Scientist: The target is a lipocalin-like domain-containing protein from Flavobacterium: MMKKIIPIIFILLAFTSCSDDDDNTNPLIGSWKLVKTRNFVYGAADYPNKETFTDYSDKNIVYTFDGKSNLTISIDGEKEEHEYEYKLDYLSGGPSSGEPKTQLVLIDNSKWTYGISDKGEMILGKSYVDGSDLYFVRQ

The starting design is a 64-residue minibinder: PGLFYDFLRNQPNPQRGYLFLNFLKELGISPEEIDEKYKDEEEFLEFMDKLEYEFREYLRKKFQ

Predicted starting complex, target first:
């Protein structure tokens, strides 16, 4: 019923896709399953790393980054679409106090720090502003 | 090393340490002045409770 239309649609979509911005390679591209979060407990001023972990491996949460600034978040198959940017920049917006540039992932213009754990997990972090750090494994 | 320097380098996220330095710069407070003034641990912790509260408000305004 739809077979005669599909080739025309694919051709049009291919031309539209070719007009997208850059085809940057970045280490985020692909699918990543959330396995745990790292959370911090505020305490005394001598604040050792008082952290807890919450296991998410059974929640079926998957982040999929493409090469065209799109992020799809799937929760049990239900999908949300977001924009992302992978960039080296100042977290605070400038080099005051000698802050180095760091690798950031912007999701809908909200800044996440980027890192890789000793086990090769991707870490998207909000602990800089009292949020959680999200730990992912490649699918 | 002083108590405040130890606090800064033991932040759970290194970027949070730099944000704290930015915050102090906006207040005109040097980390060295804190280490010179607050050598007693009880006085330091009492001061840090107040300072950390203001820092968290600074973060909420800057990144929210």
């Amino acid at each position: 019923m739809m077979k005669k239309i599909i080739p025309i649609i694919f051709i049009l979509l291919a031309f539209t896709s070719c007009s997208d911005d850059d085809d940057n390679t970045n280490p985020l591209i692909g699918s990543w399953k959330l396995v745990k979060t790292r959370n911090f407990v505020y305490g005394a001023a001598d604040y050792p790393n008082k952290e807890t972990f919450t296991d998410y491996s059974d929640k079926n949460i998957v982040y999929t980054f493409d090469g065209k600034s799109n992020l799809t978040i799937s929760i049990d198959g239900e999908k949300e679409e977001h924009e992302y940017e992978y960039k080296l920049d100042y977290l605070s917006g400038g080099p005051s106090s000698g802050e180095p540039k760091t690798q950031l992932v912007l999701i809908d213009n909200s800044k996440w720090t980027y890192g890789i754990s000793d086990k090769g997990e991707m870490i998207l972090g909000k602990s800089y502003v009292d949020g959680s750090d999200l730990y992912f494994v490649r699918q | 090393p002083g108590l405040f320097y130890d606090f800064l380098r033991n932040q759970p996220n290194p970027q949070r340490g730099y944000l704290f330095l930015n915050f102090l710069k906006e207040l005109g407070i040097s980390p060295e002045e804190i280490d010179e003034k607050y050598k007693d641990e009880e006085e330091f912790l009492e001061f840090m409770d107040k300072l950390e509260y203001e820092f968290r408000e600074y973060l909420r305004k800057k990144f929210q």

Where do they meet?

Colleague: On the target's strands and loops. Binder helix 2 lies against the target's Leu91–Thr102 stretch and Tyr128, while helix 4 reaches target Tyr42, Leu91, Ser92 and Tyr128–Asp130. Helix 1 and the following loop meet target Phe40, Tyr47 and Ser127. All structures and binding effects here are computed, not measured.

Scientist: Each round changes the binder and is compared with the best design so far. How would you categorise Q15N?

Colleague: As affinity-reducing, in the prediction. Gln15, in helix 2, rests against target Leu91 and Thr102. Asparagine keeps the amide but is one carbon shorter, so it may fall short of them. That is an inference, since the variant cannot be placed reliably on the target.

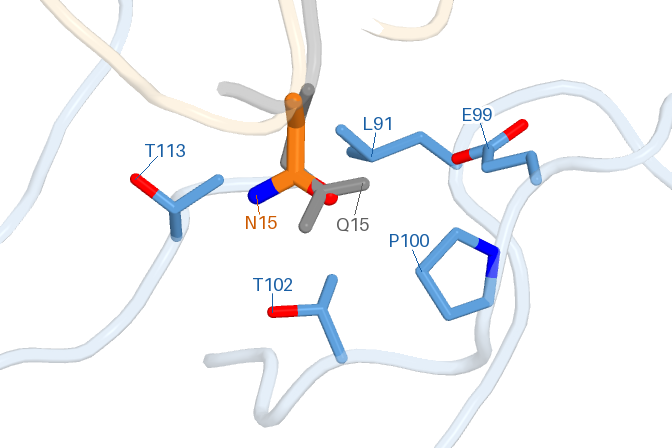
Q15N near target Leu91, Glu99, Pro100, Thr102 and Thr113, with the old side chain gray, the new one orange and target residues blue. Dashes in these pictures mark polar contacts in a single prediction; only those that persist from model to model count as bonds in the text.

Scientist: Would E41S/F63L bind better or worse?

Colleague: Worse, as modelled. Both sit in helix 4. Glu41 has no lasting contact, whereas Phe63 nestles against target Leu91, Ser92, Tyr128 and Val129. Leucine may cover that largely hydrophobic patch less fully than a ring, but the variant's position is uncertain and the two substitutions cannot be separated.

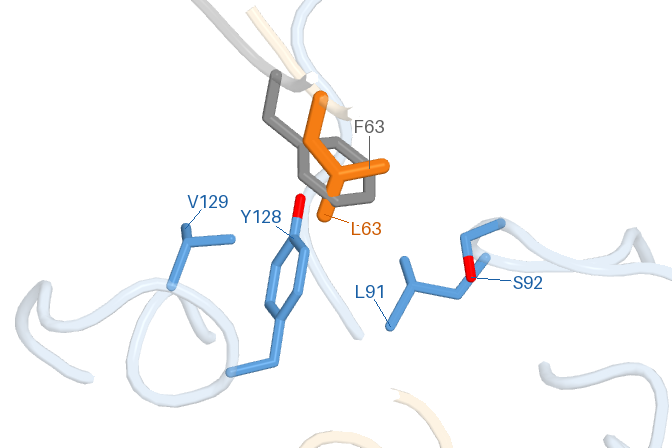
F63L beside target Leu91, Ser92, Tyr128 and Val129.

Scientist: Does E52A/F63M weaken or strengthen binding?

Colleague: It is predicted to weaken it, leaving no dependable binding arrangement. Glu52, in helix 4, only grazes target Gly43, Ala44 and Ala45. Methionine at 63 is hydrophobic but flexible, and may replace a flat ring poorly, though shortening residue 52 could also matter.

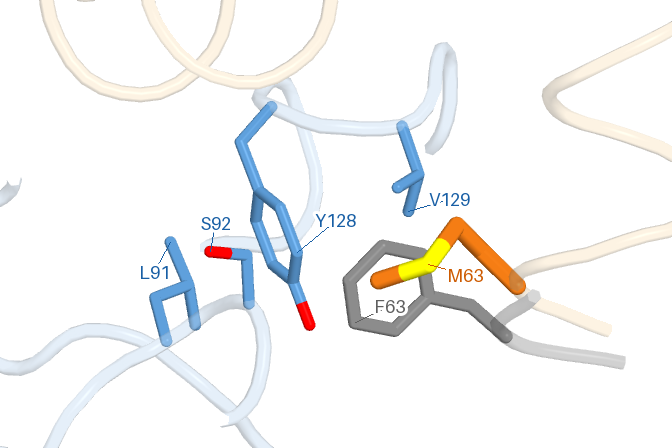
F63M with target Leu91, Ser92, Tyr128 and Val129.

Scientist: What is your verdict on N13S/F63A?

Colleague: Unfavourable; computed binding goes down. Asn13, in the loop before helix 2, hydrogen-bonds to target Ser127. Serine shortens that side chain while alanine removes the ring at 63. Either could contribute, and the new contacts are unresolved.

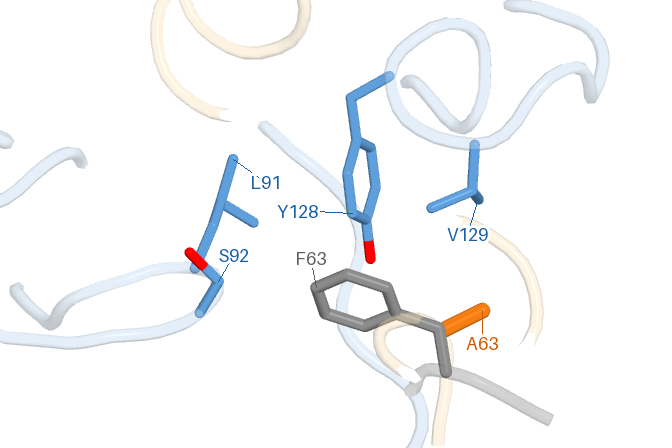
F63A near target Leu91, Ser92, Tyr128 and Val129.

Scientist: How would you class L21V/F63Y?

Colleague: Affinity-reducing, by prediction, with the placement again in doubt. Leu21, in helix 2, merely brushes target Ser97. Tyrosine keeps the ring at 63 but adds a hydroxyl that may be awkward to bury, and valine suits helices less than leucine does. These replacements of Phe63 all come with a second substitution, so the case for phenylalanine is only suggestive.

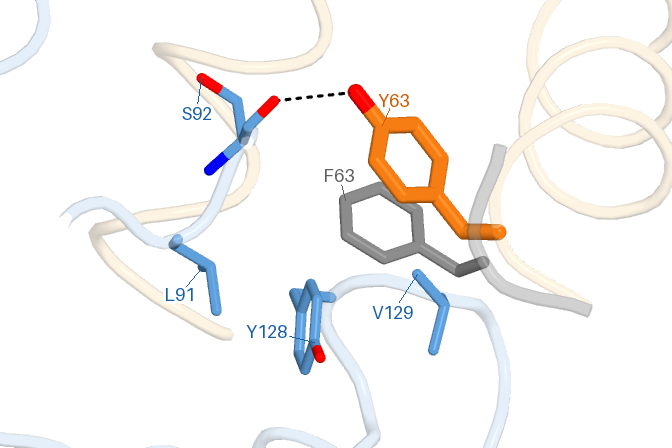
F63Y among target Leu91, Ser92, Tyr128 and Val129.

Scientist: Is L45E/L59F a better or a worse binder?

Colleague: Far worse, in the model. In helix 4, Leu45 skims target Ala45 and Leu59 leans on target Val129. A ring at 59 might crowd that fit, and a charge at 45 might disturb hydrophobic packing. With no trustworthy structure of the complex, neither can be singled out.

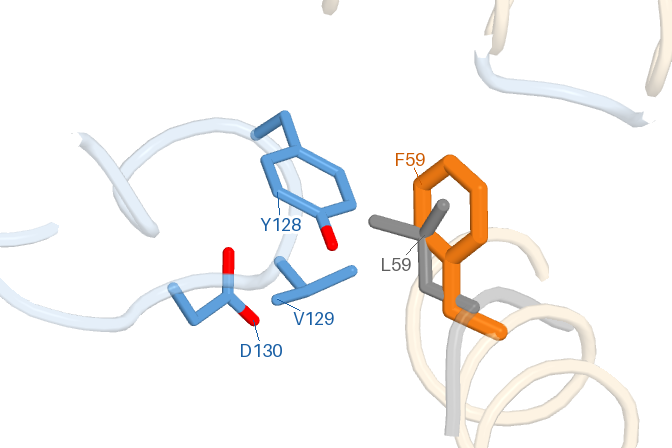
L59F laid onto the earlier design's pose, with target Tyr128, Val129 and Asp130.

Scientist: Does Y18K/M48W strengthen or weaken binding?

Colleague: It is expected to weaken it greatly. Tyr18, in helix 2, lies along target Gly98, Glu99 and Pro100, while Met48, in helix 4, hardly reaches target Ala45. Lysine gives up a flat face suited to proline and exposed backbone, and tryptophan adds considerable bulk. Both explanations are tentative, as the variant finds no clear placement.

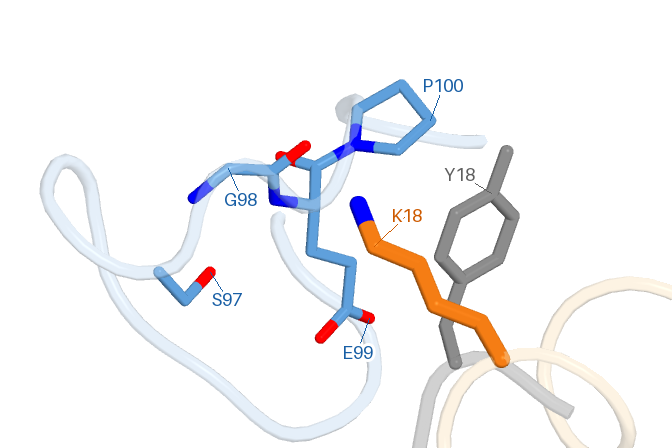
Y18K beside target Ser97, Gly98, Glu99 and Pro100.

Scientist: And the verdict on N13L?

Colleague: Unfavourable; predicted binding falls. Leucine is about asparagine's size, but its side chain cannot hydrogen-bond to target Ser127. This loop position may dislike a greasy residue, although the modelled complex is too uncertain to show why.

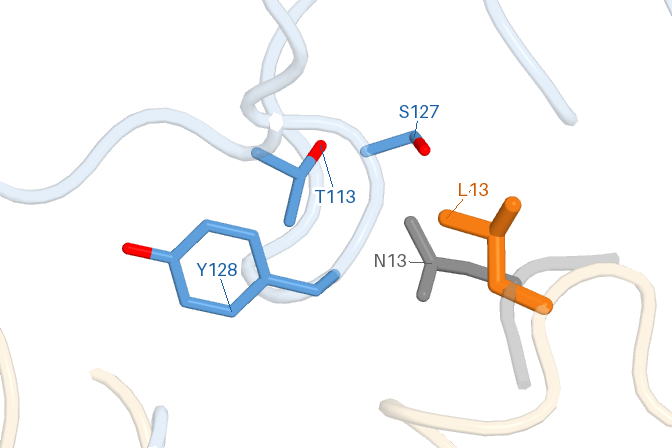
N13L near target Thr113, Ser127 and Tyr128.

Scientist: Which category fits F44M/K62Q?

Colleague: Strongly affinity-reducing, as computed. Both are in helix 4. Lys62 lies against target Ser92 and hydrogen-bonds to its backbone, which the shorter, neutral glutamine may not manage. Phe44 has no stable target contact but could support the binder's fold. The variant's fit is unresolved, so the starting design remains the best so far.

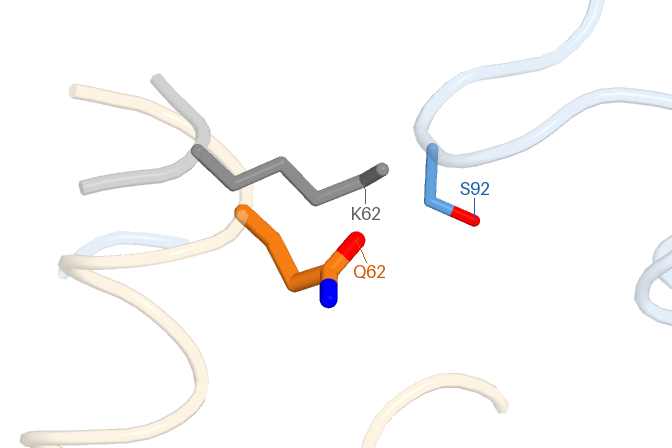
K62Q next to target Ser92.

Scientist: Would E52Y/Y53K bind better or worse?

Colleague: Better, in the prediction, and it becomes the best design so far. Where Glu52 only skirts target Gly43–Ala45, Tyr52 settles against target Tyr42 and Gly43. Position 53, next along helix 4, makes no consistent contact with either side chain. Binder Asn10 also gains packing with target Pro48, and binder Pro12 with target Ser127. The new ring plausibly supplies a broader surface, though the gain belongs to the pair.

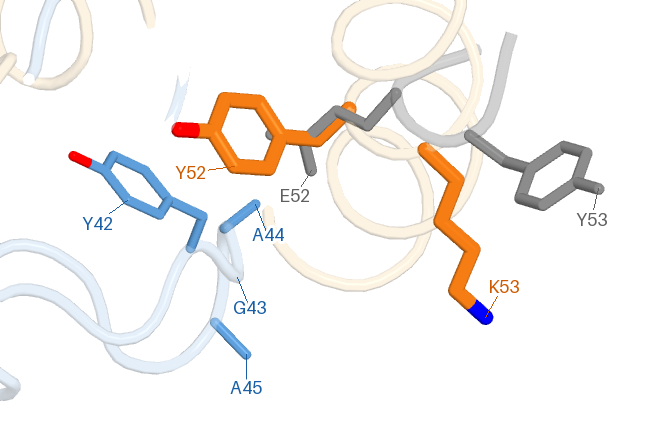
E52Y/Y53K with target Tyr42, Gly43, Ala44 and Ala45.

Scientist: Does Q15W weaken or strengthen binding?

Colleague: It strengthens predicted binding and is carried forward. Trp15 keeps glutamine's contacts with target Leu91 and Thr102 and extends to Glu99 and Pro100. Nearby, binder Tyr18 and Leu19 pick up packing with target Gly98 and Ser92 respectively, and binder Pro12 trades target Ser127 for Asn49. With the shorter asparagine faring worse, this suggests that position 15 has room to fill and rewards a large ring.

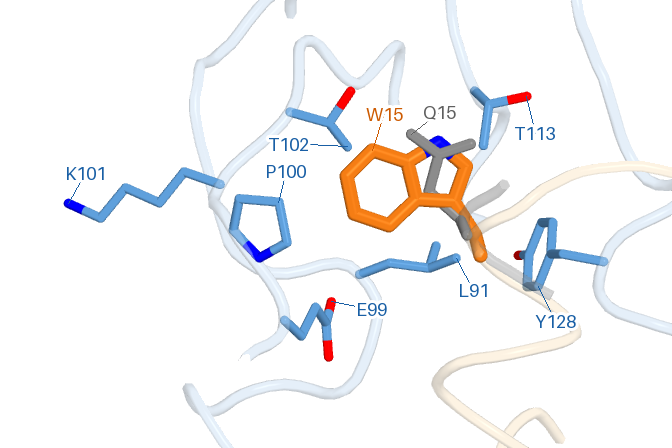
Q15W among target Leu91, Glu99, Pro100, Lys101, Thr102, Thr113 and Tyr128.

Scientist: What verdict would you give N13S/K50P?

Colleague: Favourable; modelled binding goes up, and both substitutions stay. Ser13 only grazes target Ser127 and Tyr128, giving up asparagine's hydrogen bond and packing. Position 50, in helix 4, stays clear of the target, but the binder shifts. Its Trp15 exchanges target Glu99 for Thr113, its Pro12 leaves target Asn49 and takes over Pro48 from binder Asn10, and its Leu21 reaches target Ile5.

Scientist: How does that square with the earlier substitutions at 13?

Colleague: The asparagine's hydrogen bond appears dispensable here, so leucine's problem may be its greasy bulk, and the loss with N13S/F63A may owe more to the missing ring. Proline often bends a helix and could underlie the shift, but nothing isolates its effect.

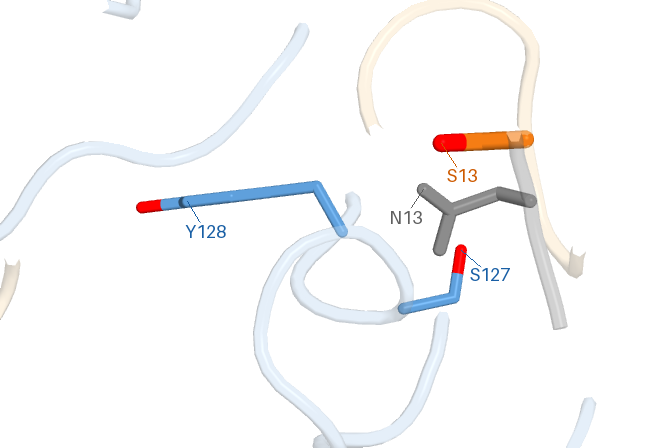
N13S beside target Ser127 and Tyr128.

Scientist: How would you categorise F7Y/P12L?

Colleague: As sharply affinity-reducing, in the model. Phe7, in helix 1, rests on target Tyr47. Pro12, in the loop, fits against target Phe40, Pro48 and Ser127, and its backbone hydrogen-bonds to target Arg38. Leucine may loosen a loop that proline holds in shape, or the added hydroxyl at 7 may fit badly. No convincing arrangement emerges to decide between them.

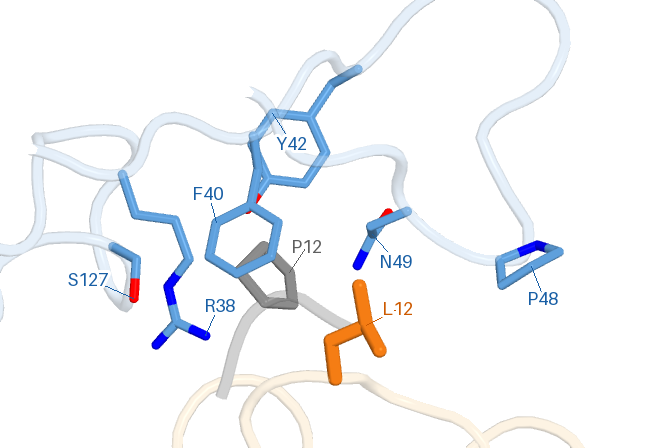
P12L near target Arg38, Phe40, Tyr42, Pro48, Asn49 and Ser127.

Scientist: Would P14K bind better or worse?

Colleague: Neither; predicted binding is about the same, and it is not kept. Pro14, at the start of helix 2, just brushes target Ile8, and lysine makes no lasting contact. Binder Trp15 and Tyr52 gain target Pro100 and Ala44 respectively, while binder Leu21 loses target Ile5. This proline seems to be peripheral.

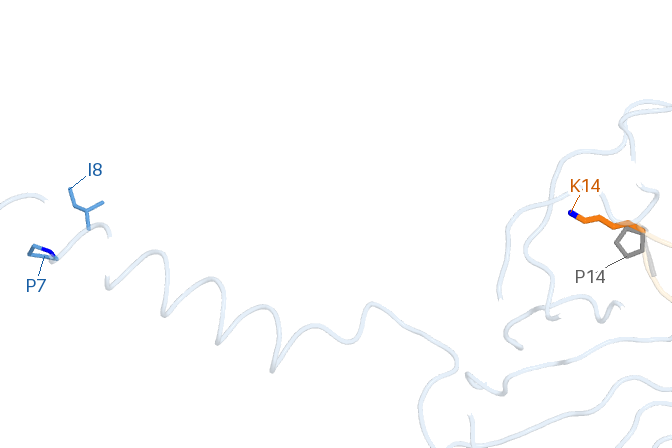
P14K with target Pro7 and Ile8.

Scientist: Does K53L/R56H strengthen or weaken binding?

Colleague: It weakens it, by prediction. In the best design so far, Lys53 lies against target Ala45 and Asp46, contacts that leucine loses. Arg56, a turn along helix 4, forms salt bridges with target Asp46 and Asp130. Histidine keeps the packing on target Tyr42 and hydrogen-bonds to Asp130, but the bridges go. Binder Arg16 also loses its hydrogen bonds to the target backbone at Ser127 and Tyr128, and binder Phe7 moves from target Tyr47 to Ala45. The acidic patch probably prefers long, positive side chains.

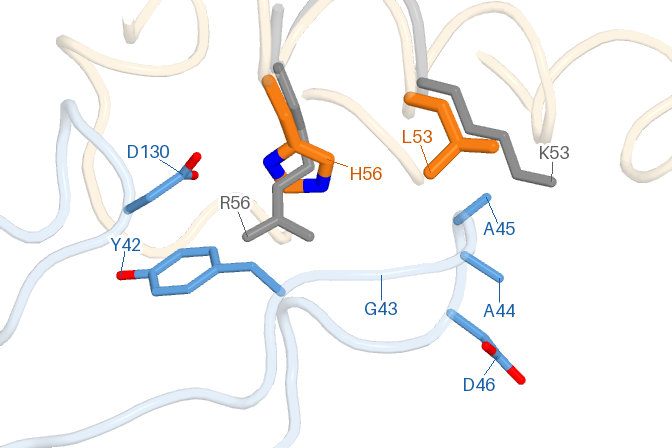
K53L/R56H with target Tyr42, Gly43, Ala44, Ala45, Asp46 and Asp130.

Scientist: What is the verdict on L21W/K25S?

Colleague: Neutral; computed binding is flat, and neither is adopted. Both lie in helix 2. Trp21 loses leucine's contact with target Ile5, and position 25 does not engage the target before or after. That contact appears to count for little, and a large ring seems to need a surface to lie on.

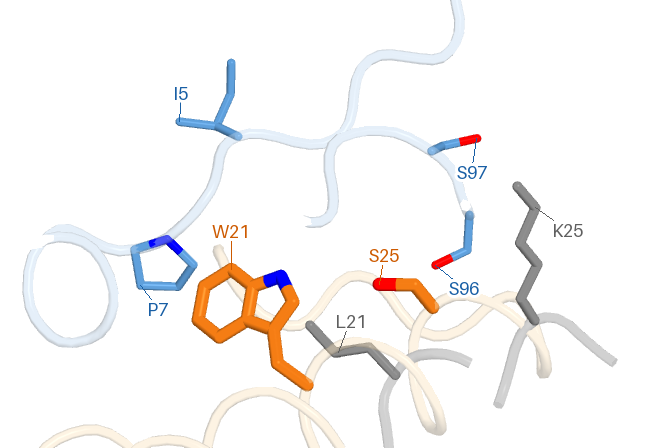
L21W/K25S near target Ile5, Pro7, Ser96 and Ser97.

Scientist: Where would you class K25R/M48V?

Colleague: As affinity-reducing, in the prediction. Arg25 makes no more contact than lysine. Met48 now rests on target Tyr47, which the shorter valine scarcely reaches. Binder Tyr18 also loses target Gly98, and binder Leu21 loses target Ile5. Position 48 is the likelier cause. Since tryptophan there also features in a losing pair, methionine's flexible reach may suit it better than simple bulk.

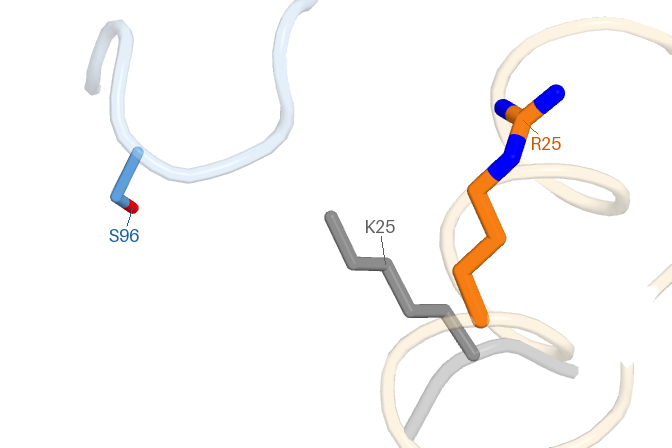
K25R beside target Ser96.

Scientist: Would P1Q/R9K bind better or worse?

Colleague: Better, as modelled, so both are kept. The N-terminal residue has no regular target contact either way, and Lys9, in helix 1, loses arginine's faint touch on target Ile8. Binder Arg16 drops its hydrogen bond to the backbone of target Ser127, and binder Leu21 leaves target Ile5. The contacts do not explain this gain.

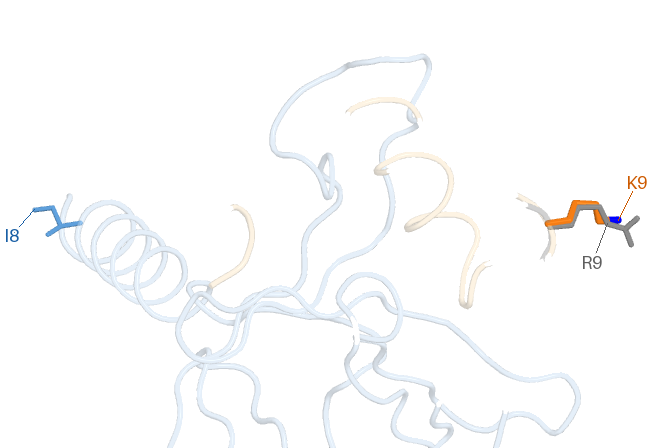
R9K near target Ile8.

Scientist: Which design comes out best overall?

Colleague: The one carrying P1Q/R9K/N13S/Q15W/K50P/E52Y/Y53K. It is predicted to bind far better than the start, with a confidently modelled interface. Its sequence is: QGLFYDFLKNQPSPWRGYLFLNFLKELGISPEEIDEKYKDEEEFLEFMDPLYKEFREYLRKKFQ

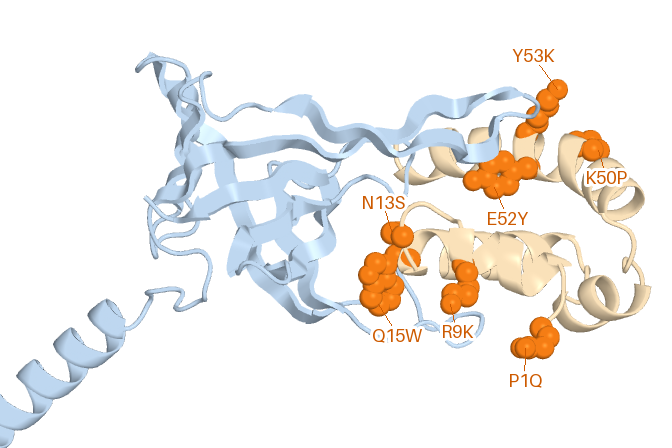
The final complex, with the target pale blue, the binder pale orange and side chains that differ from the start as orange spheres.

Scientist: So what does this target want from a binder?

Colleague: The predictions favour broad rings on its loop and strand surfaces. The clearest case is binder Trp15, against target Leu91, Pro100, Thr102 and Thr113. Paired substitutions give more tentative support to Tyr18 along target Gly98–Pro100, Phe63 on target Leu91, Tyr128 and Val129, and Tyr52, which ends up on target Asp46–Pro48.

They also favour long, positive side chains by the target's aspartates: binder Lys53 and Arg56 at Asp46, and Arg16 and Arg56 at Asp130. Hydrophobic packing comes from binder Phe7, Leu45 and Met48 on target Tyr47, Leu19 on target Tyr128, and Leu59 on target Val129. Binder Asn22 hydrogen-bonds to target Ser96 and Ser97, Asp49 to target Tyr47, and Lys62 to target Ser92. In the binder's loop, a rigid Pro12 and a small polar residue at 13 appear to suit the site.

The predictions argue against shortening 15 or placing leucine at 13. Less certainly, they discourage replacing Pro12, Tyr18 or Phe63, shortening 48 or 62, enlarging 59, or removing the charges at 53 and 56. Positions 14, 21 and 25 offer no predicted gain with the substitutions tried.